# Side-chain changes in a nanobody against an XRE family regulator

The target is an XRE family transcriptional regulator from Planctomycetota, or possibly one domain of it.

Target sequence: MQRHKDRRDRQMTPKRKDPDLSTYQGRCGLRLRTLRERKGITVEELADKLGVSYGAVYRWERGDADPPLRFFPQLATLFGLKSPRLILSAD

Starting nanobody, numbered sequentially along the chain: QVQLVESGGGSAQPGGSLRLSCAVSGSTGGIHSAGWFRQAPGKQRELVARIRSYENETNYADSVKGRFTISRDNGWNTVYLQSNSLKPEDSAVYYCNVEVDNDDDGGLEDYWGQGTQVTVSS

This is the structural model for those sequences.
Amino acid sequence: MQRHKDRRDRQMTPKRKDPDLSTYQGRCGLRLRTLRERKGITVEELADKLGVSYGAVYRWERGDADPPLRFFPQLATLFGLKSPRLILSAD
Amino acid sequence: QVQLVESGGGSAQPGGSLRLSCAVSGSTGGIHSAGWFRQAPGKQRELVARIRSYENETNYADSVKGRFTISRDNGWNTVYLQSNSLKPEDSAVYYCNVEVDNDDDGGLEDYWGQGTQVTVSS
């Protein structure tokens, strides 16, 4: 599948290492990235809305760190989900 | 590798001003953005202000808009936070942050200073 670049964000989207999908943490990272991308929200926009560093969001999406639970209600709202529990992958 | 040293913290009266500085040393190529975060006792660390390399775009927490100004020099050697009209609610440890490309893992990597205390009298 051909990847589409967002022209407004092309300078600000560094190359990404894919998460390790053999681990649950990696699958959760991919889910978070997918939910964000489906809403057209950049990493920078998400980080600004949550008040966290850009690096923190990149680490969440790689599965190298977990988003703190305190953000789950806001993440659910931003991603159009009915419940914070839906942030986590159901495998 | 990037090292960050904050200065300019201290005590102020309500309505006063402080200018925080963050000296940036080491390899400063590839800096994507810099910012200031703060943490008061019993609270979470929160973004105060950020400045991006792209067009020097800035972002401020609502609680500081119109009172605080982030800036930097052209070489990213120093990042500043001019903090005016200070309130007791601004009392916190202030941390400088710089974000750079992460060659090994992709995305951006954070660098943080050790923090500088700002105390505004009530």

All structures and effects on binding described here are computed predictions, not measurements.

## 1. D110->Y

The binder's D110, in CDR3, forms a salt bridge with target R59 and a hydrogen bond to target S53. When D110->Y is applied, predicted contact with the target weakens greatly, and the starting design is kept. No reliable binding mode emerges, probably because tyrosine lacks the negative charge that pairs with R59.

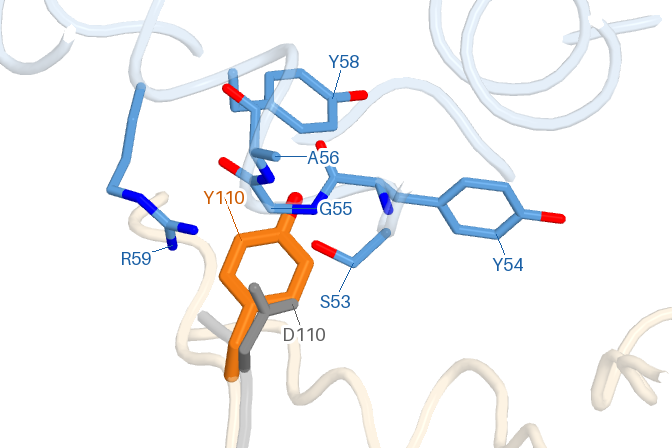
D110->Y overlaid on the earlier pose near target S53 and R59, with the old side chain gray, the new one orange and target residues blue. The close-ups each come from a single predicted structure, whose polar contacts are dashed; the description keeps to bonds found in a majority of the models.

## 2. D105->N

In the same loop, D105 forms a salt bridge with target K17 and rests against target R62. D105->N makes predicted binding stronger and is carried forward. N105 keeps the R62 contact and trades the salt bridge for a hydrogen bond between its backbone and that of K17, while binder D110 gains packing against target S53. An exposed salt bridge can be worth little, and the neutral amide may let the loop settle better.

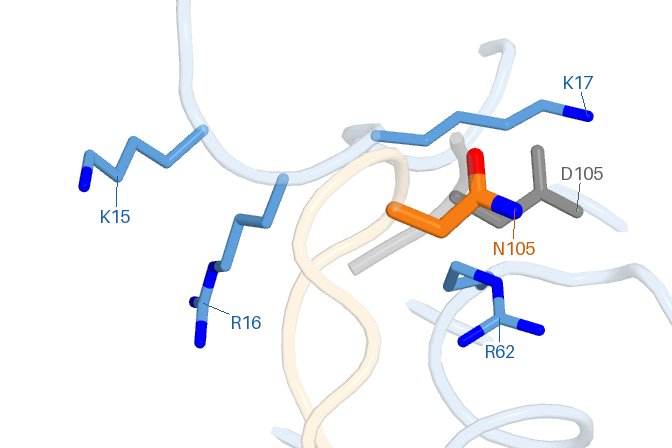
D105->N beside target K17 and R62.

## 3. D104->N

The neighboring CDR3 residue, D104, only grazes target K17. Relative to the best design so far, D104->N seems to favor the modelled complex, and it is retained. N104 has no consistent contact with the target, but binder H32 and R52 now both touch target M12. Any benefit is presumably indirect, perhaps through the shape of the loop.

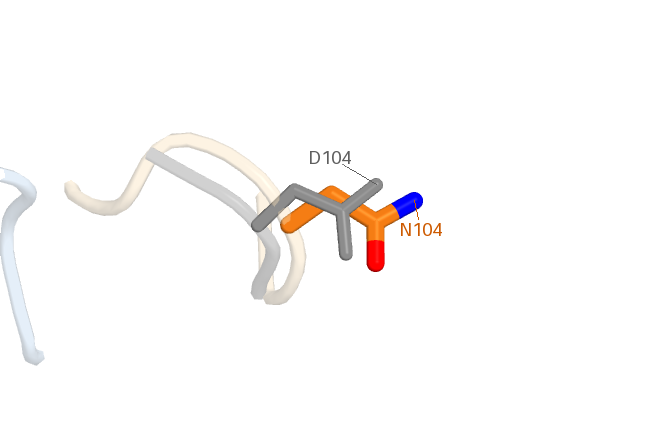
D104->N on the new pose, with no target residue near enough to be drawn.

## 4. E99->Q

E99, in CDR3, lies against target S53 and Y54 and hydrogen-bonds to the backbone of target Y54 and G55. With E99->Q, predicted contact with the target becomes far weaker, so glutamate stays. The variant cannot be placed with confidence. Since glutamine is almost the same size, the likely cause is loss of the carboxylate, a strong acceptor for backbone NH groups at the start of a helix.

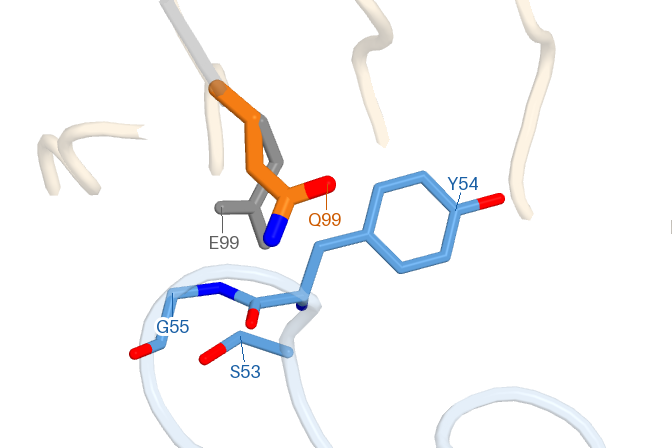
E99->Q overlaid on the earlier pose beside target S53, Y54 and G55.

## 5. E57->I + G106->P

E57, in CDR2, forms a salt bridge with target R8, and G106, in CDR3, brushes target K15, R16, K17 and R62. E57->I + G106->P makes predicted binding weaker, and neither change is kept. I57 has no lasting contact, whereas P106 packs against K15 and R16 and hydrogen-bonds to R62 through its backbone. The binder gains packing on target E44 but loses its M12 contacts and the N105 bond to K17. Either the missing salt bridge or the stiffer loop could be responsible.

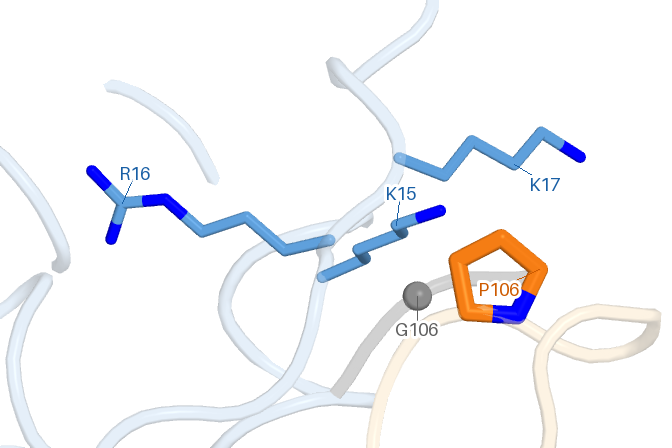
G106->P beside target K15, R16 and K17.

## 6. N105->D

N105 hydrogen-bonds to the backbone of target K17 and touches target R62; N105->D restores the original residue while leaving N104 in place. Compared with the best design so far, this is predicted to disfavor the complex, so asparagine remains. D105 only skims target R16, K17 and R62, without recovering its salt bridge, and the binder's contacts with target M12 and R8 loosen. Nearby positive residues apparently do not guarantee that an acid will help.

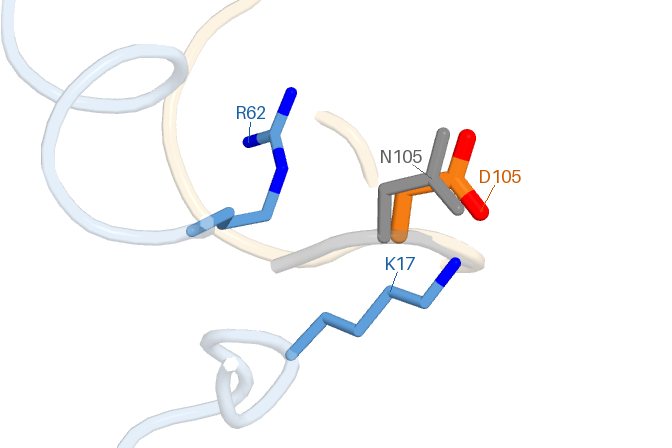
N105->D beside target K17 and R62.

## 7. D110->G

Besides bonding to target S53 and R59, D110 now packs against S53 and G55. When D110->G is applied, modelled contact with the target weakens sharply, and the change is discarded. No dependable pose is found. Glycine adds no bulk, which suggests that the problem at this position is the missing carboxylate rather than crowding alone.

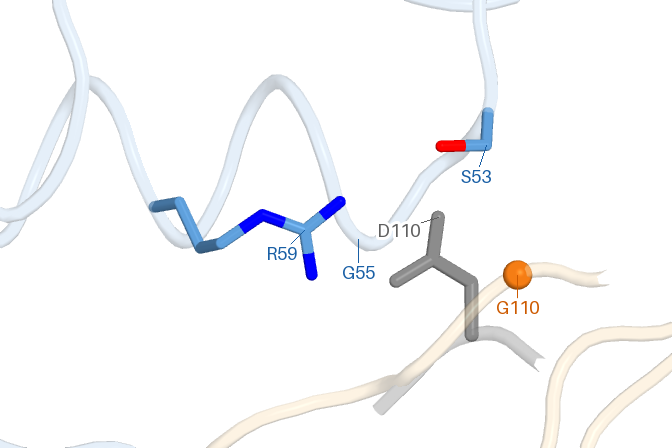
D110->G near target S53, G55 and R59.

## 8. G107->H

G107, in CDR3, makes a backbone-to-backbone hydrogen bond with target K15. G107->H makes predicted binding much weaker and is not adopted. The position of the binder becomes uncertain. Histidine could in principle make the same bond, so the close approach may depend on glycine's small size or its freedom to adopt unusual backbone angles.

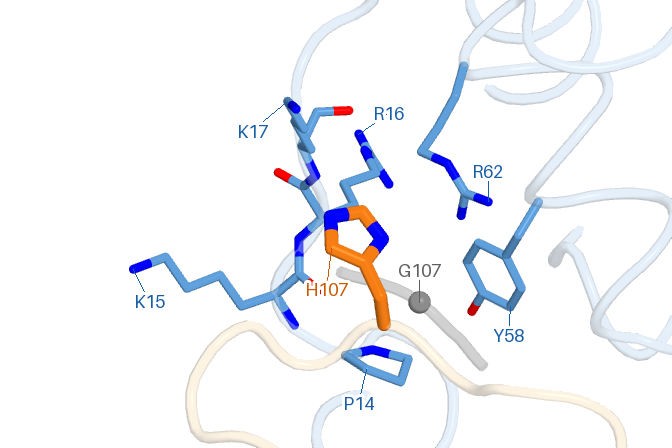
G107->H overlaid on the earlier pose near target P14, K15, Y58 and R62.

## 9. R52->H + G106->A

The binder's R52, in CDR2, packs against target M12 and Y54, close to the like charge of target R8; G106 touches the target only lightly. Relative to the best design so far, R52->H + G106->A seems to strongly disfavor the modelled complex, and both changes are dropped. No convincing arrangement results. Histidine is shorter than arginine and mostly uncharged, while alanine restricts the loop, but this variant cannot separate the two effects.

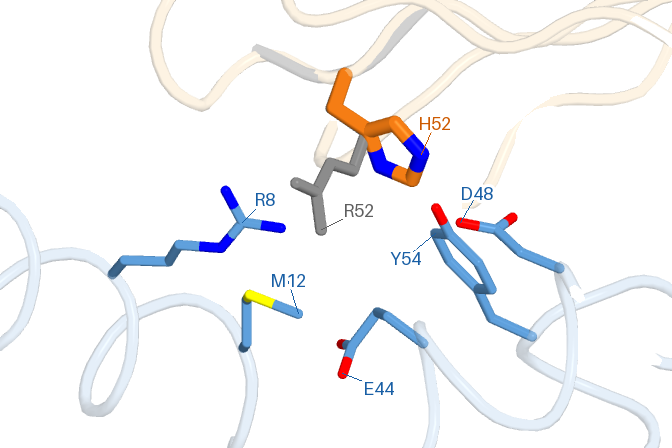
R52->H overlaid on the earlier pose near target R8, M12, E44 and Y54.

## 10. D110->Q

D110 links target S53 and R59, and D110->Q replaces it with a longer, neutral amide. Predicted contact with the target weakens markedly, so aspartate is retained. The complex has no well-defined pose. Glutamine can form hydrogen bonds, but that seems no substitute for a charge opposite R59.

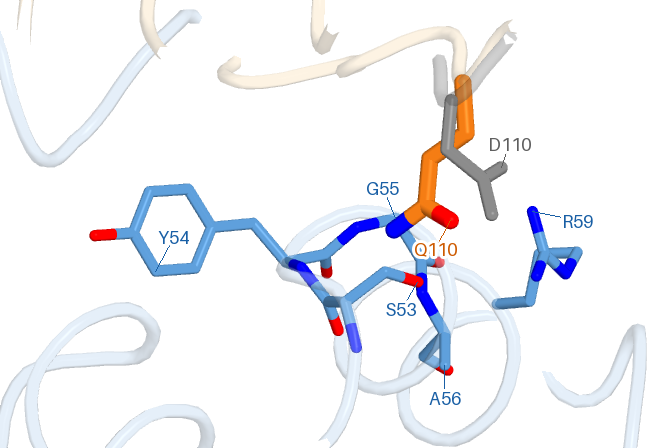
D110->Q overlaid on the earlier pose near target S53, G55 and R59.

## 11. S33->Y

S33, in CDR1, sits against target Y54. S33->Y makes predicted binding far weaker and is set aside. Y33 does pack against target P14 and Y54 and hydrogen-bonds to target E44, and a few contacts appear elsewhere. However, binder H32 loses its hold on target M12, E44 and Y54. The large ring probably displaces its neighbor, so new contacts need not mean a better fit.

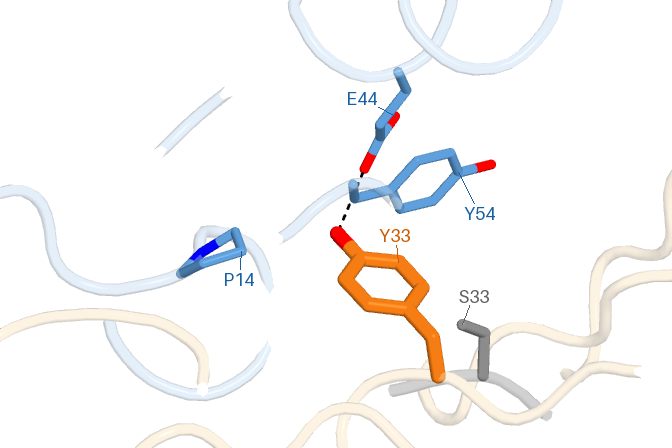
S33->Y beside target P14, E44 and Y54.

## 12. R50->L

R50, in CDR2, forms a salt bridge with target D48, hydrogen-bonds to the backbone of target V52 and lies along target Y54. Against the best design so far, R50->L is predicted to disfavor the complex heavily, and arginine stays. The binder finds no settled position. Leucine offers a greasy surface but can replace neither polar interaction, which likely explains the loss.

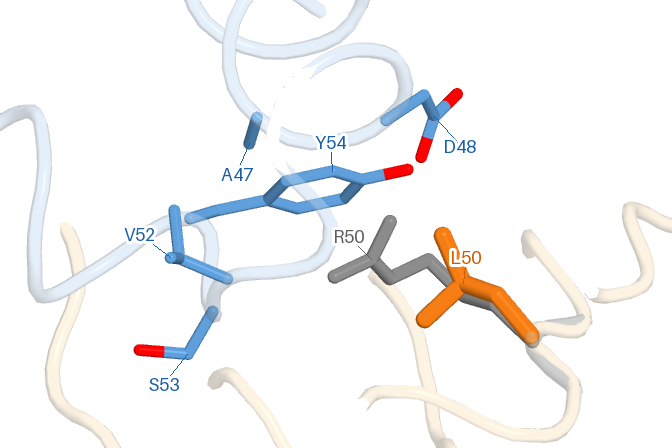
R50->L overlaid on the earlier pose near target D48, V52 and Y54.

## 13. R50->Q

R50->Q puts a neutral polar residue in place of the arginine that meets target D48, V52 and Y54. When it is applied, predicted contact with the target weakens greatly, and it is not kept. Again no trustworthy pose appears. Together with the leucine variant, this suggests that the site needs arginine's reach and positive charge.

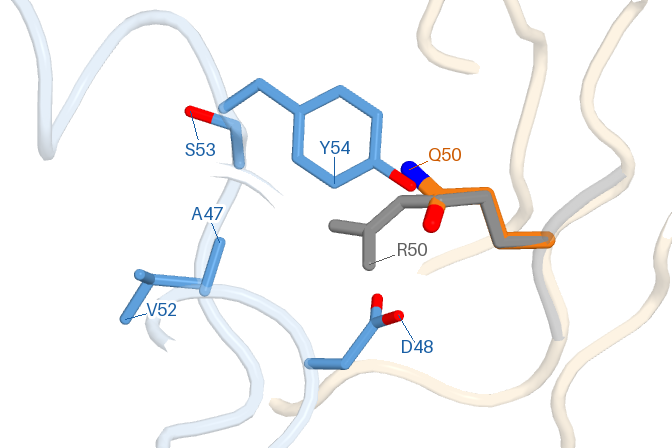
R50->Q overlaid on the earlier pose near target D48, V52 and Y54.

## 14. D110->N

D110->N preserves the shape of the side chain that contacts target S53, G55 and R59 while removing its charge. It makes predicted binding much weaker, leaving the best design so far unchanged. The binding mode is unresolved, as with tyrosine, glycine and glutamine. This is the clearest sign that the charge itself matters here, in contrast to positions 104 and 105.

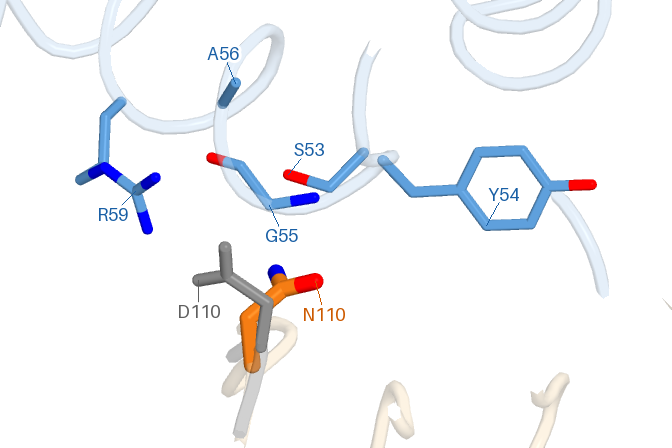
D110->N overlaid on the earlier pose near target S53, G55 and R59.

## 15. R52->V

R52->V alters only the CDR2 arginine that lies on target M12 and Y54 near target R8. Relative to the best design so far, it seems to strongly disfavor the modelled complex and is dropped. No credible pose is obtained. Valine would remove any repulsion from R8, but the length or positive charge it gives up apparently matters more.

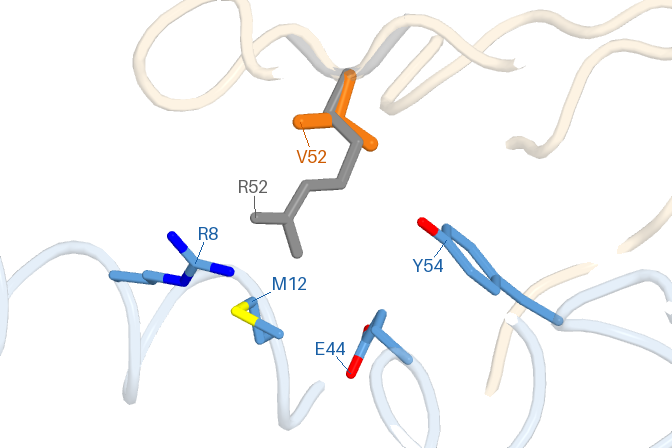
R52->V overlaid on the earlier pose near target R8, M12, E44 and Y54.

## 16. L108->I

L108, in CDR3, packs against target P14, Y54 and Y58. When L108->I is applied, predicted contact with the target weakens, so leucine remains. I108 keeps both tyrosines but touches target G55 instead of P14, and binder contacts with target M12 and R8 are lost. The two residues are equally large, so isoleucine's branching near the backbone probably fits less well.

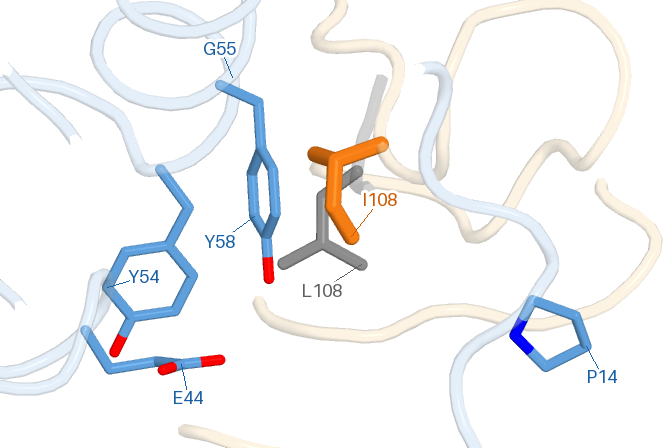
L108->I among target P14, Y54, G55 and Y58.

## 17. R52->K + N59->L

In CDR2, R52 touches target M12 and Y54 near target R8, while N59 rests on target D48. R52->K + N59->L makes predicted binding stronger, and both changes are carried forward. K52 forms a salt bridge with target E44, L59 still packs against D48, and binder R50 gains a hydrogen bond to target Y54. Contacts with target M12 and R8 fall away, as does the N105 bond to target K17. Unlike histidine or valine, lysine remains long and positive, and pairing it with an acid is a plausible benefit, although neither change is tested alone.

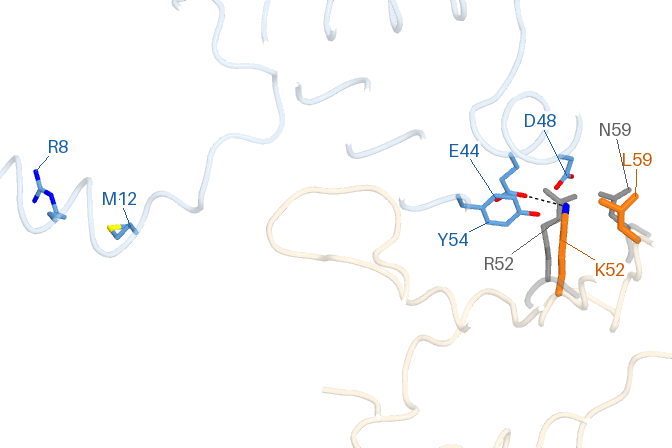
R52->K + N59->L near target E44, D48 and Y54.

## 18. G106->D

G106 now makes only glancing contact with target K17 and R62. Relative to the best design so far, G106->D seems to leave predicted complex formation about the same, and glycine is kept. D106 forms a salt bridge with target R16, but the cost of losing glycine's flexibility may offset this exposed pairing.

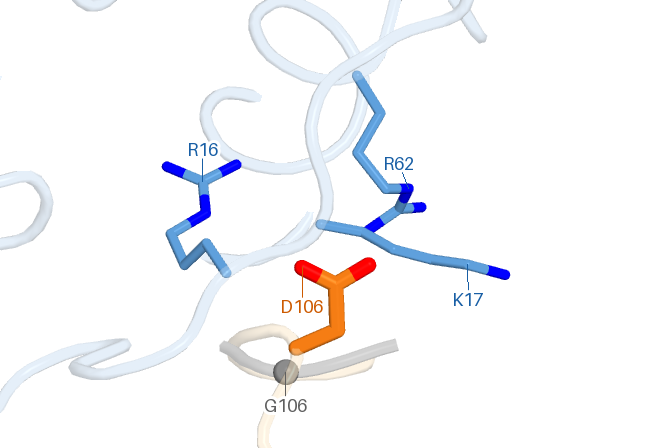
G106->D on the new pose near target R16, K17 and R62.

## The resulting design and what the target favors

The best design overall is variant 17, which carries R52->K + N59->L + D104->N + D105->N. Its predicted binding is far better than that of the starting nanobody, although confidence in the modelled interface is only moderate.

Final sequence: QVQLVESGGGSAQPGGSLRLSCAVSGSTGGIHSAGWFRQAPGKQRELVARIKSYENETLYADSVKGRFTISRDNGWNTVYLQSNSLKPEDSAVYYCNVEVDNDNNGGLEDYWGQGTQVTVSS

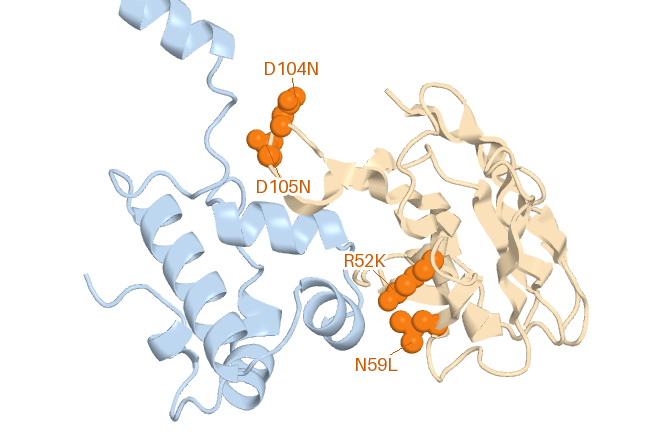
The whole final complex, with the target pale blue, the binder pale orange and side chains that differ from the start as orange spheres.

The predictions favor a binder that surrounds target S53, Y54 and G55 with well-placed charges. Binder position 110 needs aspartate facing target R59, position 99 needs glutamate against the backbone of target Y54 and G55, and position 50 needs arginine reaching target D48. Position 52 suits a long positive residue, with lysine pairing with target E44 in a design that also has leucine at 59. Leucine at binder position 108 fits against target Y54 and Y58. Binder H32 and framework residues F37, Q44, L47 and W112 complete the interface, but their preferences are untested.

The predictions argue against neutralizing those key charges or adding bulk at binder positions 33 and 107. They also give no support to placing acids wherever the target is basic: asparagine is favored over aspartate at binder positions 104 and 105, and an acid at 106 brings no clear gain.